A protein surface that mixes oily side chains with charged ones sets its partner two tasks at once: to cover the hydrocarbon, and to compensate any polar group that loses its water in the process. The molecular chaperone DnaJ from Opitutae presents such a surface, spread over helices and loops, and its partner here is a helical minibinder of 76 residues. All structures and binding effects below are model predictions, and experiments might show something different.

The target sequence: MKKSEIFLPKVEAAPDNRLFRFSLGQALYEEGATAAAIPHLQQCAESRADWMLPRILLGKAYLQTGQAPKAKPILEAALALAIEQHHDDPAAELKDILDELS

The starting binder: SIYLEGKYKTKDELAEAINKRGQKLLDKGPNKYAKEIAEFQDLVLELFETDDEKELKKLFKKIQKFFEKADKILKQ

Here is the predicted structure of the unmutated complex.
């Protein structure tokens, strides 16, 4: 059974549950259903301004679907969070991605 | 017949207890506790994928350890 098949009914039963929604979006992204992941990751990012990982995945999803202009500001926000909160490995990765977009 | 030594009667009840702790960890620090939040996701996946009694007993030990860790963090 795919991970997304476990989390989808959880999201349907509790649409406002941010953690189940993130789990669904992440699972869809990891399974290669990148376009389907976007609305779920976007809702997670919108629900909390300080939540880094949905922004990273959303930005990557936008890049993979040819939407670099949407990806750039999201990845910049994720980089700012990584720097502010001293997450060195994510910050290095995000900087490399953003440098390639320039 | 009963999950986690009789405290929970269904997989859904146990998953709700796992989810409650995951949501509180997210509220306390979504990036600081990202590893614990990832553990929540794995436990929920395993719970619904596991029907074998022996494997469920191993999973219950993992879930109990997660509850202890999460409850300790949430008390700070």
């Amino acid at each position: 059974m795919k991970k997304s098949e476990i989390f989808l009914p959880k999201v349907e039963a509790a649409p406002d549950n941010r953690l189940f929604r993130f789990s669904l979006g992440q699972a869809l992204y990891e399974e290669g259903a990148t376009a389907a992941a976007i609305p779920h990751l976007q809702q997670c990012a919108e629900s909390r301004a300080d939540w880094m990982l949905p922004r990273i995945l959303l930005g990557k999803a936008y890049l993979q679907t040819g939407q670099a202009p949407k990806a750039k500001p999201i990845l910049e926000a994720a980089l700012a969070l990584a720097i502010e909160q001293h997450h060195d490995d994510p910050a290095a990765e995000l900087k490399d991605i953003l440098d390639e977009l320039s | 017949s009963i999950y986690l030594e009789g405290k929970y009667k269904t997989k859904d009840e146990l998953a709700e207890a796992i989810n409650k702790r995951g949501q509180k960890l997210l509220d306390k620090g979504p990036n600081k506790y990202a590893k614990e939040i990832a553990e929540f996701q794995d436990l929920v996946l395993e719970l619904f994928e596991t029907d074998d009694e022996k494997e469920l007993k191993k999973l219950f030990k993992k879930i109990q350890k997660f509850f202890e860790k999460a409850d300790k963090i949430l008390k700070q």

Each candidate carries one mutation and is compared with the template, the best design so far.

The first candidate is Q41->L, in the binder's second helix, where glutamine hydrogen-bonds to the target's S23 and Q26. The mutant is expected to bind much as the template does. Leucine gives up the hydrogen bonds and rests against target F22 and S23, so nonpolar contact may roughly repay the polar loss.

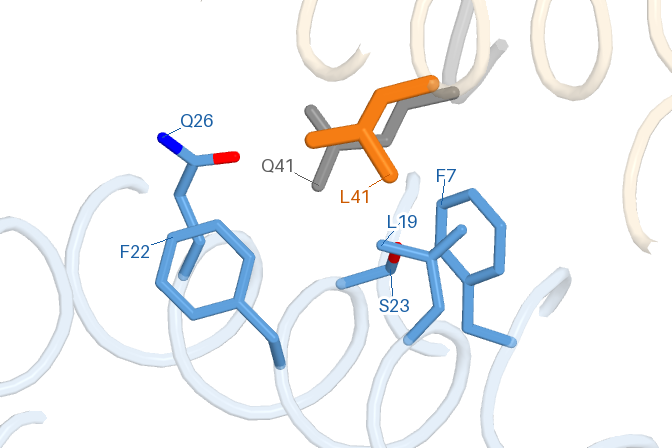
Q41->L, with the old side chain in gray, the new one in orange, and target residues including F22, S23 and Q26 in blue. Throughout, dashed lines are the polar contacts of just the one model drawn; some don't hold up in repeat predictions, and the text doesn't count them.

L26->V shortens a first-helix side chain that lies against target R48 and W51. The change is predicted to be neutral for binding. Valine keeps W51 and exchanges R48 for target L19, while binder D27 gains a backbone hydrogen bond with R48. The contacts seem to be redistributed at little cost.

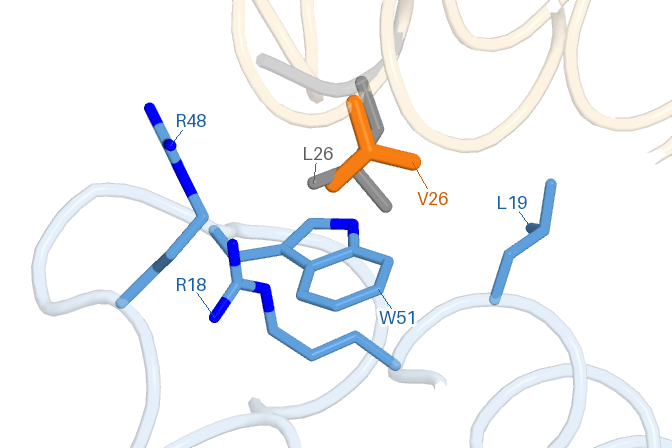
L26->V beside target R18, L19, R48 and W51.

R21->Y replaces a first-helix arginine that has no lasting contact with the target. The variant's predicted affinity rises above the template's, and it becomes the new template. Tyrosine also stays clear of the target, so the contacts do not explain the gain.

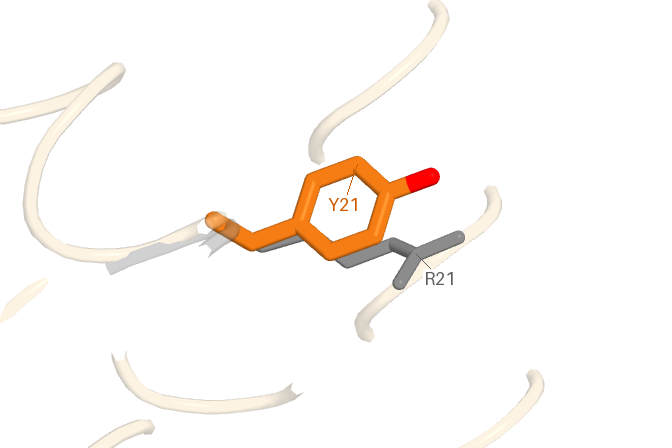
R21->Y, with no target residue near enough to be drawn.

N19->D puts a charge on a first-helix residue that hydrogen-bonds to target N17 and touches F20. In the model, this mutant should bind about as well as the template. Aspartate, nearly identical in shape, keeps both interactions, which suggests that the amide NH2 is dispensable.

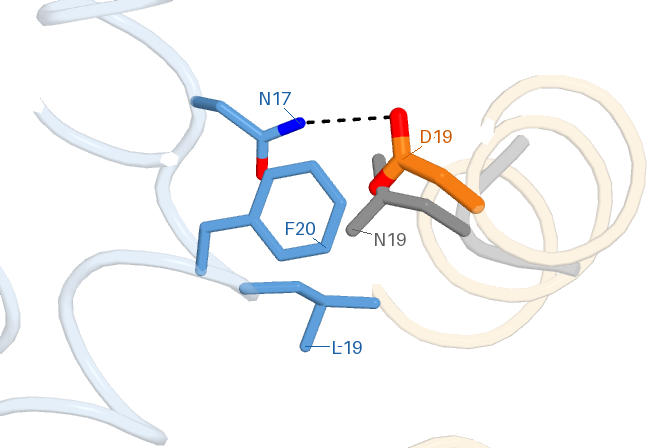
N19->D near target N17, L19 and F20.

Q41->E makes the same amide-to-acid exchange at the glutamine bonded to target S23 and Q26. The change is computed to leave binding essentially as it is. Glutamate retains the bond to Q26 and leans on target F7 and S23. As with leucine, a new contact may offset lost hydrogen bonding.

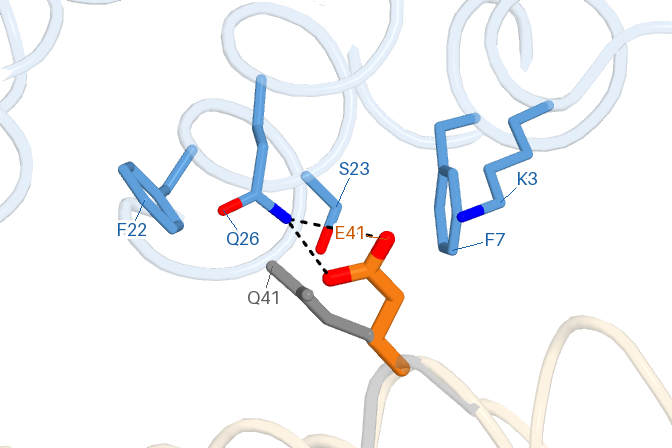
Q41->E among target F7, F22, S23 and Q26.

P30->W alters the loop after the binder's first helix, where proline nestles against target R48, D50 and W51. The variant's predicted affinity sinks far below the template's. Tryptophan spreads over more of the target, reaching M52, L53 and H87 and hydrogen-bonding to Q85 and the D50 backbone. Its binder neighbor N31, however, loses its hydrogen bonds to the backbone of target D50 and M52. The bulky ring, or the loss of proline's rigidity, probably upsets a loop geometry worth more than all the added contact.

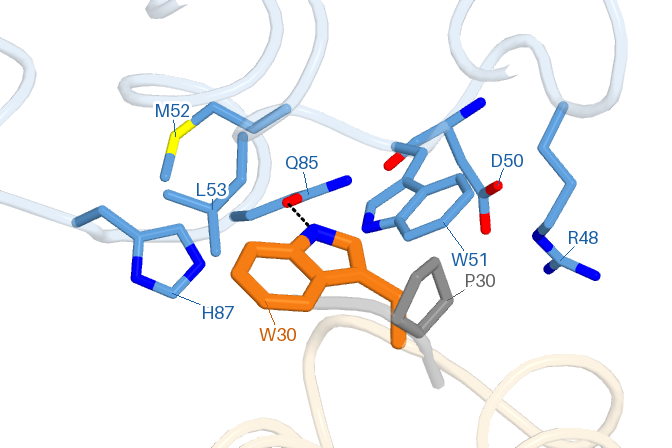
P30->W with target R48, D50, W51, M52, L53, Q85 and H87.

Q23->Y enlarges a first-helix residue that only grazes target N17, R18 and L19. The mutant is expected to bind less avidly than the template. Tyrosine lies along N17 and R18 and hydrogen-bonds to the target backbone at D16 and R18, while binder I37 parts from target L19. Accommodating the ring may cost more than these bonds return, though the contacts alone do not settle the cause.

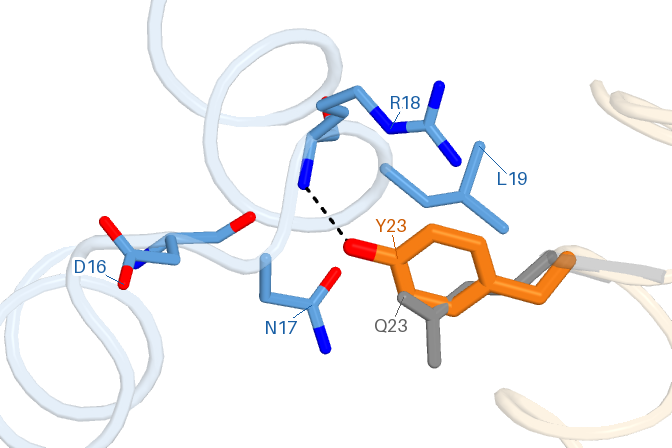
Q23->Y alongside target D16, N17, R18 and L19.

F40->L removes a second-helix aromatic ring that meets target L19 and F20. The change is modelled as neutral for binding. Leucine makes no persistent contact, and binder Q41 loses its bond to target Q26, while binder N19 now touches target L19. The ring apparently contributes little on balance.

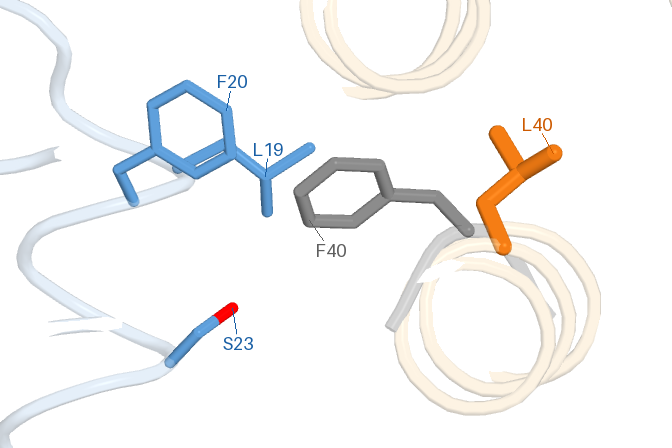
F40->L opposite target L19, F20 and S23.

N31->Y replaces the loop asparagine that hydrogen-bonds to target Q85 and to the backbone of D50 and M52. The variant's computed affinity falls far below that of the template. Tyrosine merely rests against Q85, with all of those bonds gone. A small amide can donate and accept hydrogen bonds close to its own main chain, an arrangement that a long phenol presumably cannot reproduce.

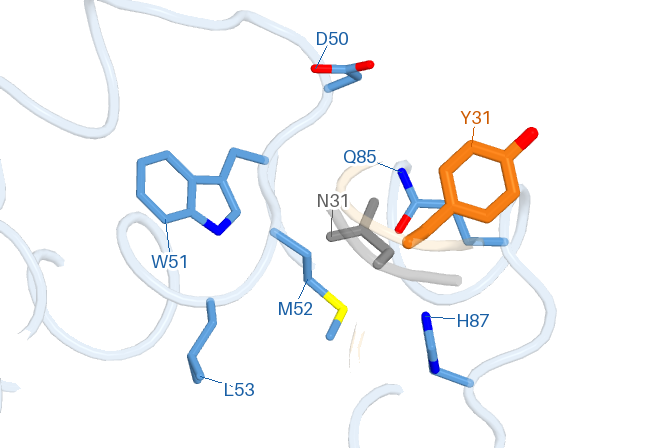
N31->Y with target residues including D50, M52, Q85 and H87.

V44->R introduces a long, positively charged side chain where the second helix touches target F7. The mutant is predicted to bind much less avidly than the template. Arginine leaves F7 for target F20 and comes close to target K10, whose salt bridge with binder D12 breaks. Binder F40 also loses its contacts. Repulsion between like charges, together with the lost ion pair and the disturbed nonpolar fit, is the likely cause.

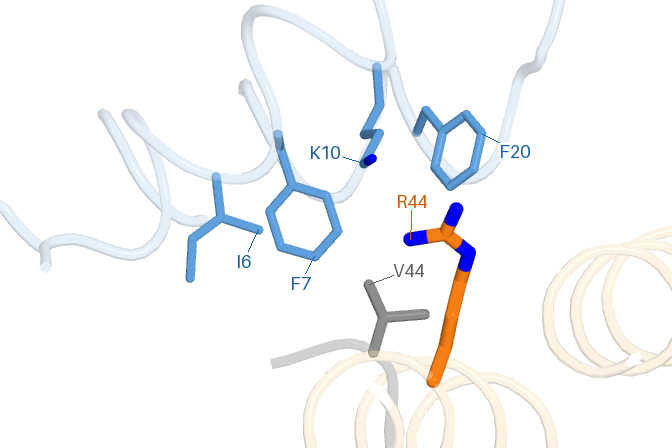
V44->R near target I6, F7, K10 and F20.

L45->A trims a second-helix leucine that covers target K3, I6 and F7. The change is expected to make little difference to binding. Alanine reaches only K3, but binder D42 forms a salt bridge with that lysine, perhaps making up for the lost hydrophobic contact.

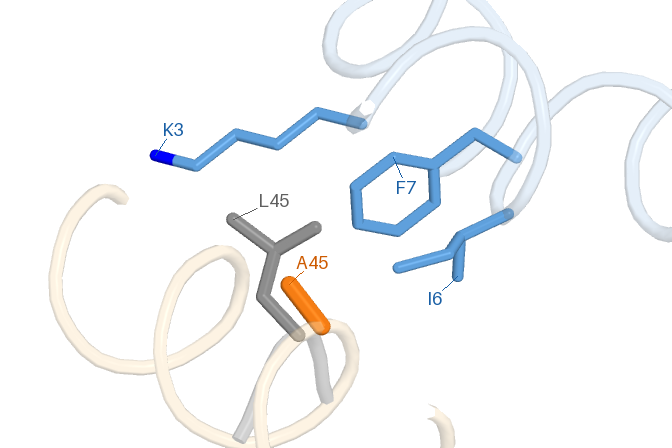
L45->A facing target K3, I6 and F7.

Q23->V places a short, branched side chain where glutamine skims target N17, R18 and L19. The variant's modelled affinity climbs above the template's, and V23 joins Y21 in the new template. Valine settles against target L19, suggesting that compact hydrocarbon suits this spot better than an amide or a large ring. Binder I37 loses touch with L19 here too, so that loss alone cannot account for the tyrosine result.

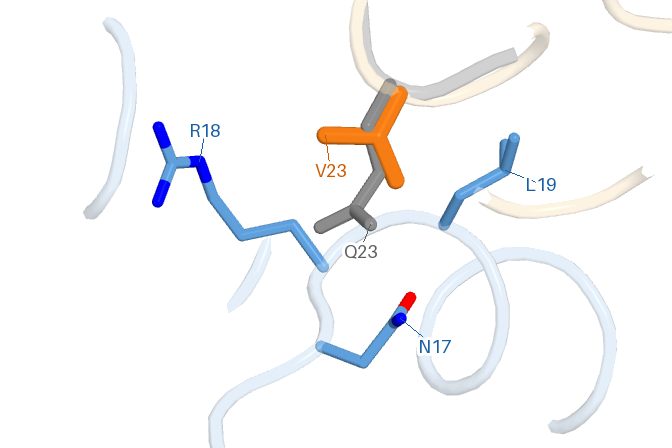
Q23->V beside target N17, R18 and L19.

E68->K reverses a charge in the third helix, at a position without stable target contact. By prediction, the mutant should bind much like the template. Lysine finds no partner on the target either, and is probably too distant for its charge to matter.

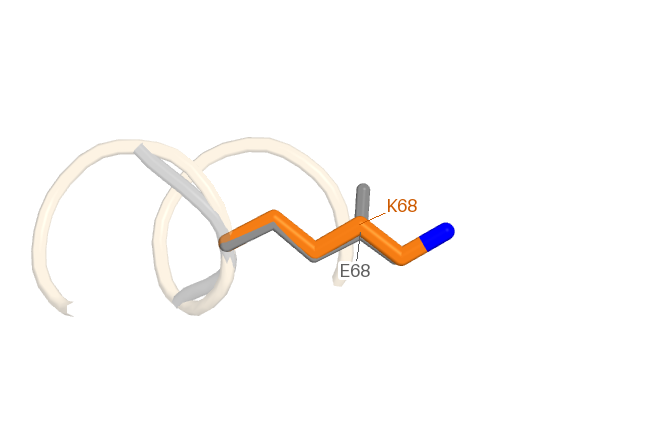
E68->K, with no target residue within drawing range.

V44->I adds one carbon to the side chain resting on target F7. The change is computed to be neutral for binding. Isoleucine keeps that contact. Set beside the arginine result, this suggests that the position accepts a little extra bulk if it remains nonpolar.

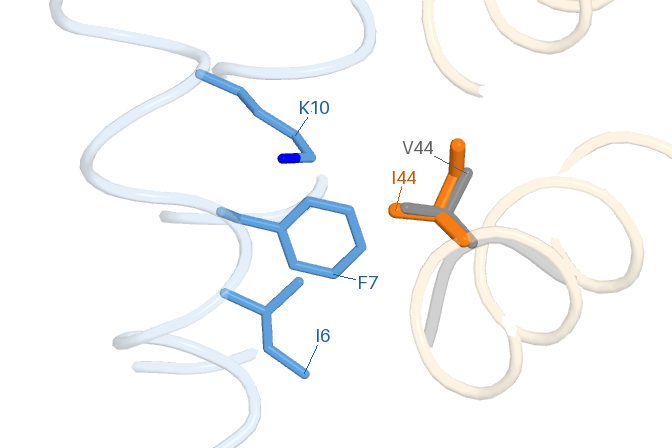
V44->I next to target I6, F7 and K10.

A15->L extends a first-helix residue that just brushes target K10 and F20. The variant's predicted affinity stays about level with the template's. Leucine makes fuller contact with both, but binder F48 separates from target K10, and binder L45 from target F7. Gains and losses plausibly cancel.

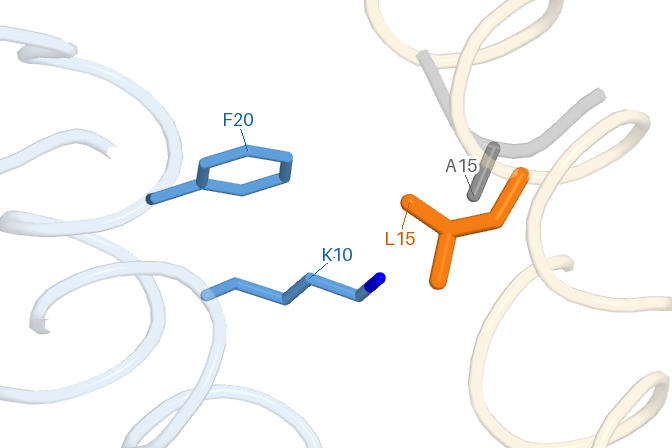
A15->L with target K10 and F20.

F40->S substitutes a small polar residue for the ring lying against target L19 and F20. The mutant is expected to bind more avidly than the template, and takes its place. Serine itself scarcely reaches the target, but binder I37 and Q41 now meet L19, while binder V23 no longer does. Removing bulk may let the second helix seat better. Leucine, neutral here on an earlier template, perhaps frees too little room.

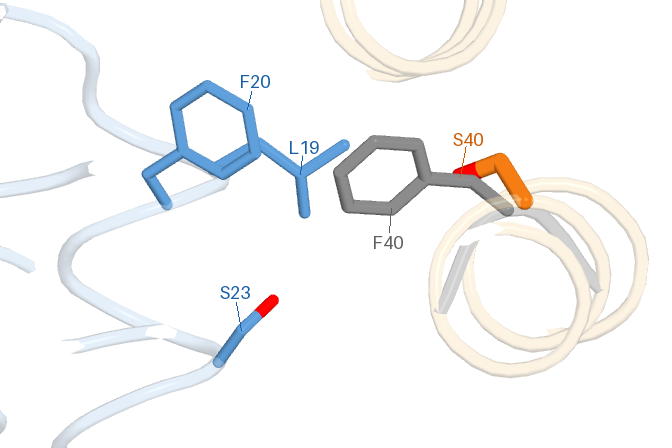
F40->S opposite target L19, F20 and S23.

The best design overall combines R21->Y, Q23->V and F40->S, and is predicted to bind far better than the starting binder, with a confidently modelled interface.

Its sequence: SIYLEGKYKTKDELAEAINKYGVKLLDKGPNKYAKEIAESQDLVLELFETDDEKELKKLFKKIQKFFEKADKILKQ

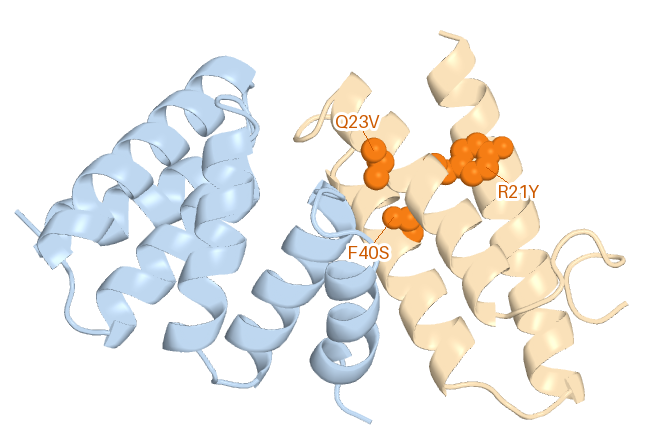
The whole final complex, with the target in pale blue, the binder in pale orange, and the side chains changed by R21->Y, Q23->V and F40->S as orange spheres.

For this target, the predictions favor a binder with a precisely fitted loop. A compact P30 sits against target R48, D50 and W51, and the amide of N31 bonds to target Q85 and the backbone of D50 and M52. Acidic side chains answer the target's positive charges, with binder D12 pairing with K10 and binder D27 with R18 and R48, although neither aspartate is tested by mutation. Nonpolar side chains cover much of the rest: leucine or valine at binder position 26 for target W51, valine or isoleucine at 44 for target F7, and binder F48 for target I6 and K10.

Around target L19, the predictions favor small residues, valine at binder position 23 and serine at 40. They also favor tyrosine at 21, for no reason visible at the interface, while binder positions 15, 19, 41 and 45 tolerate the alternatives tried. They argue against large aromatic rings at 23, 30 and 31, and against a long, positively charged side chain at 44, close to target K10. Added contact appears to be a poor bargain when it costs the loop its hydrogen bonds to the target backbone.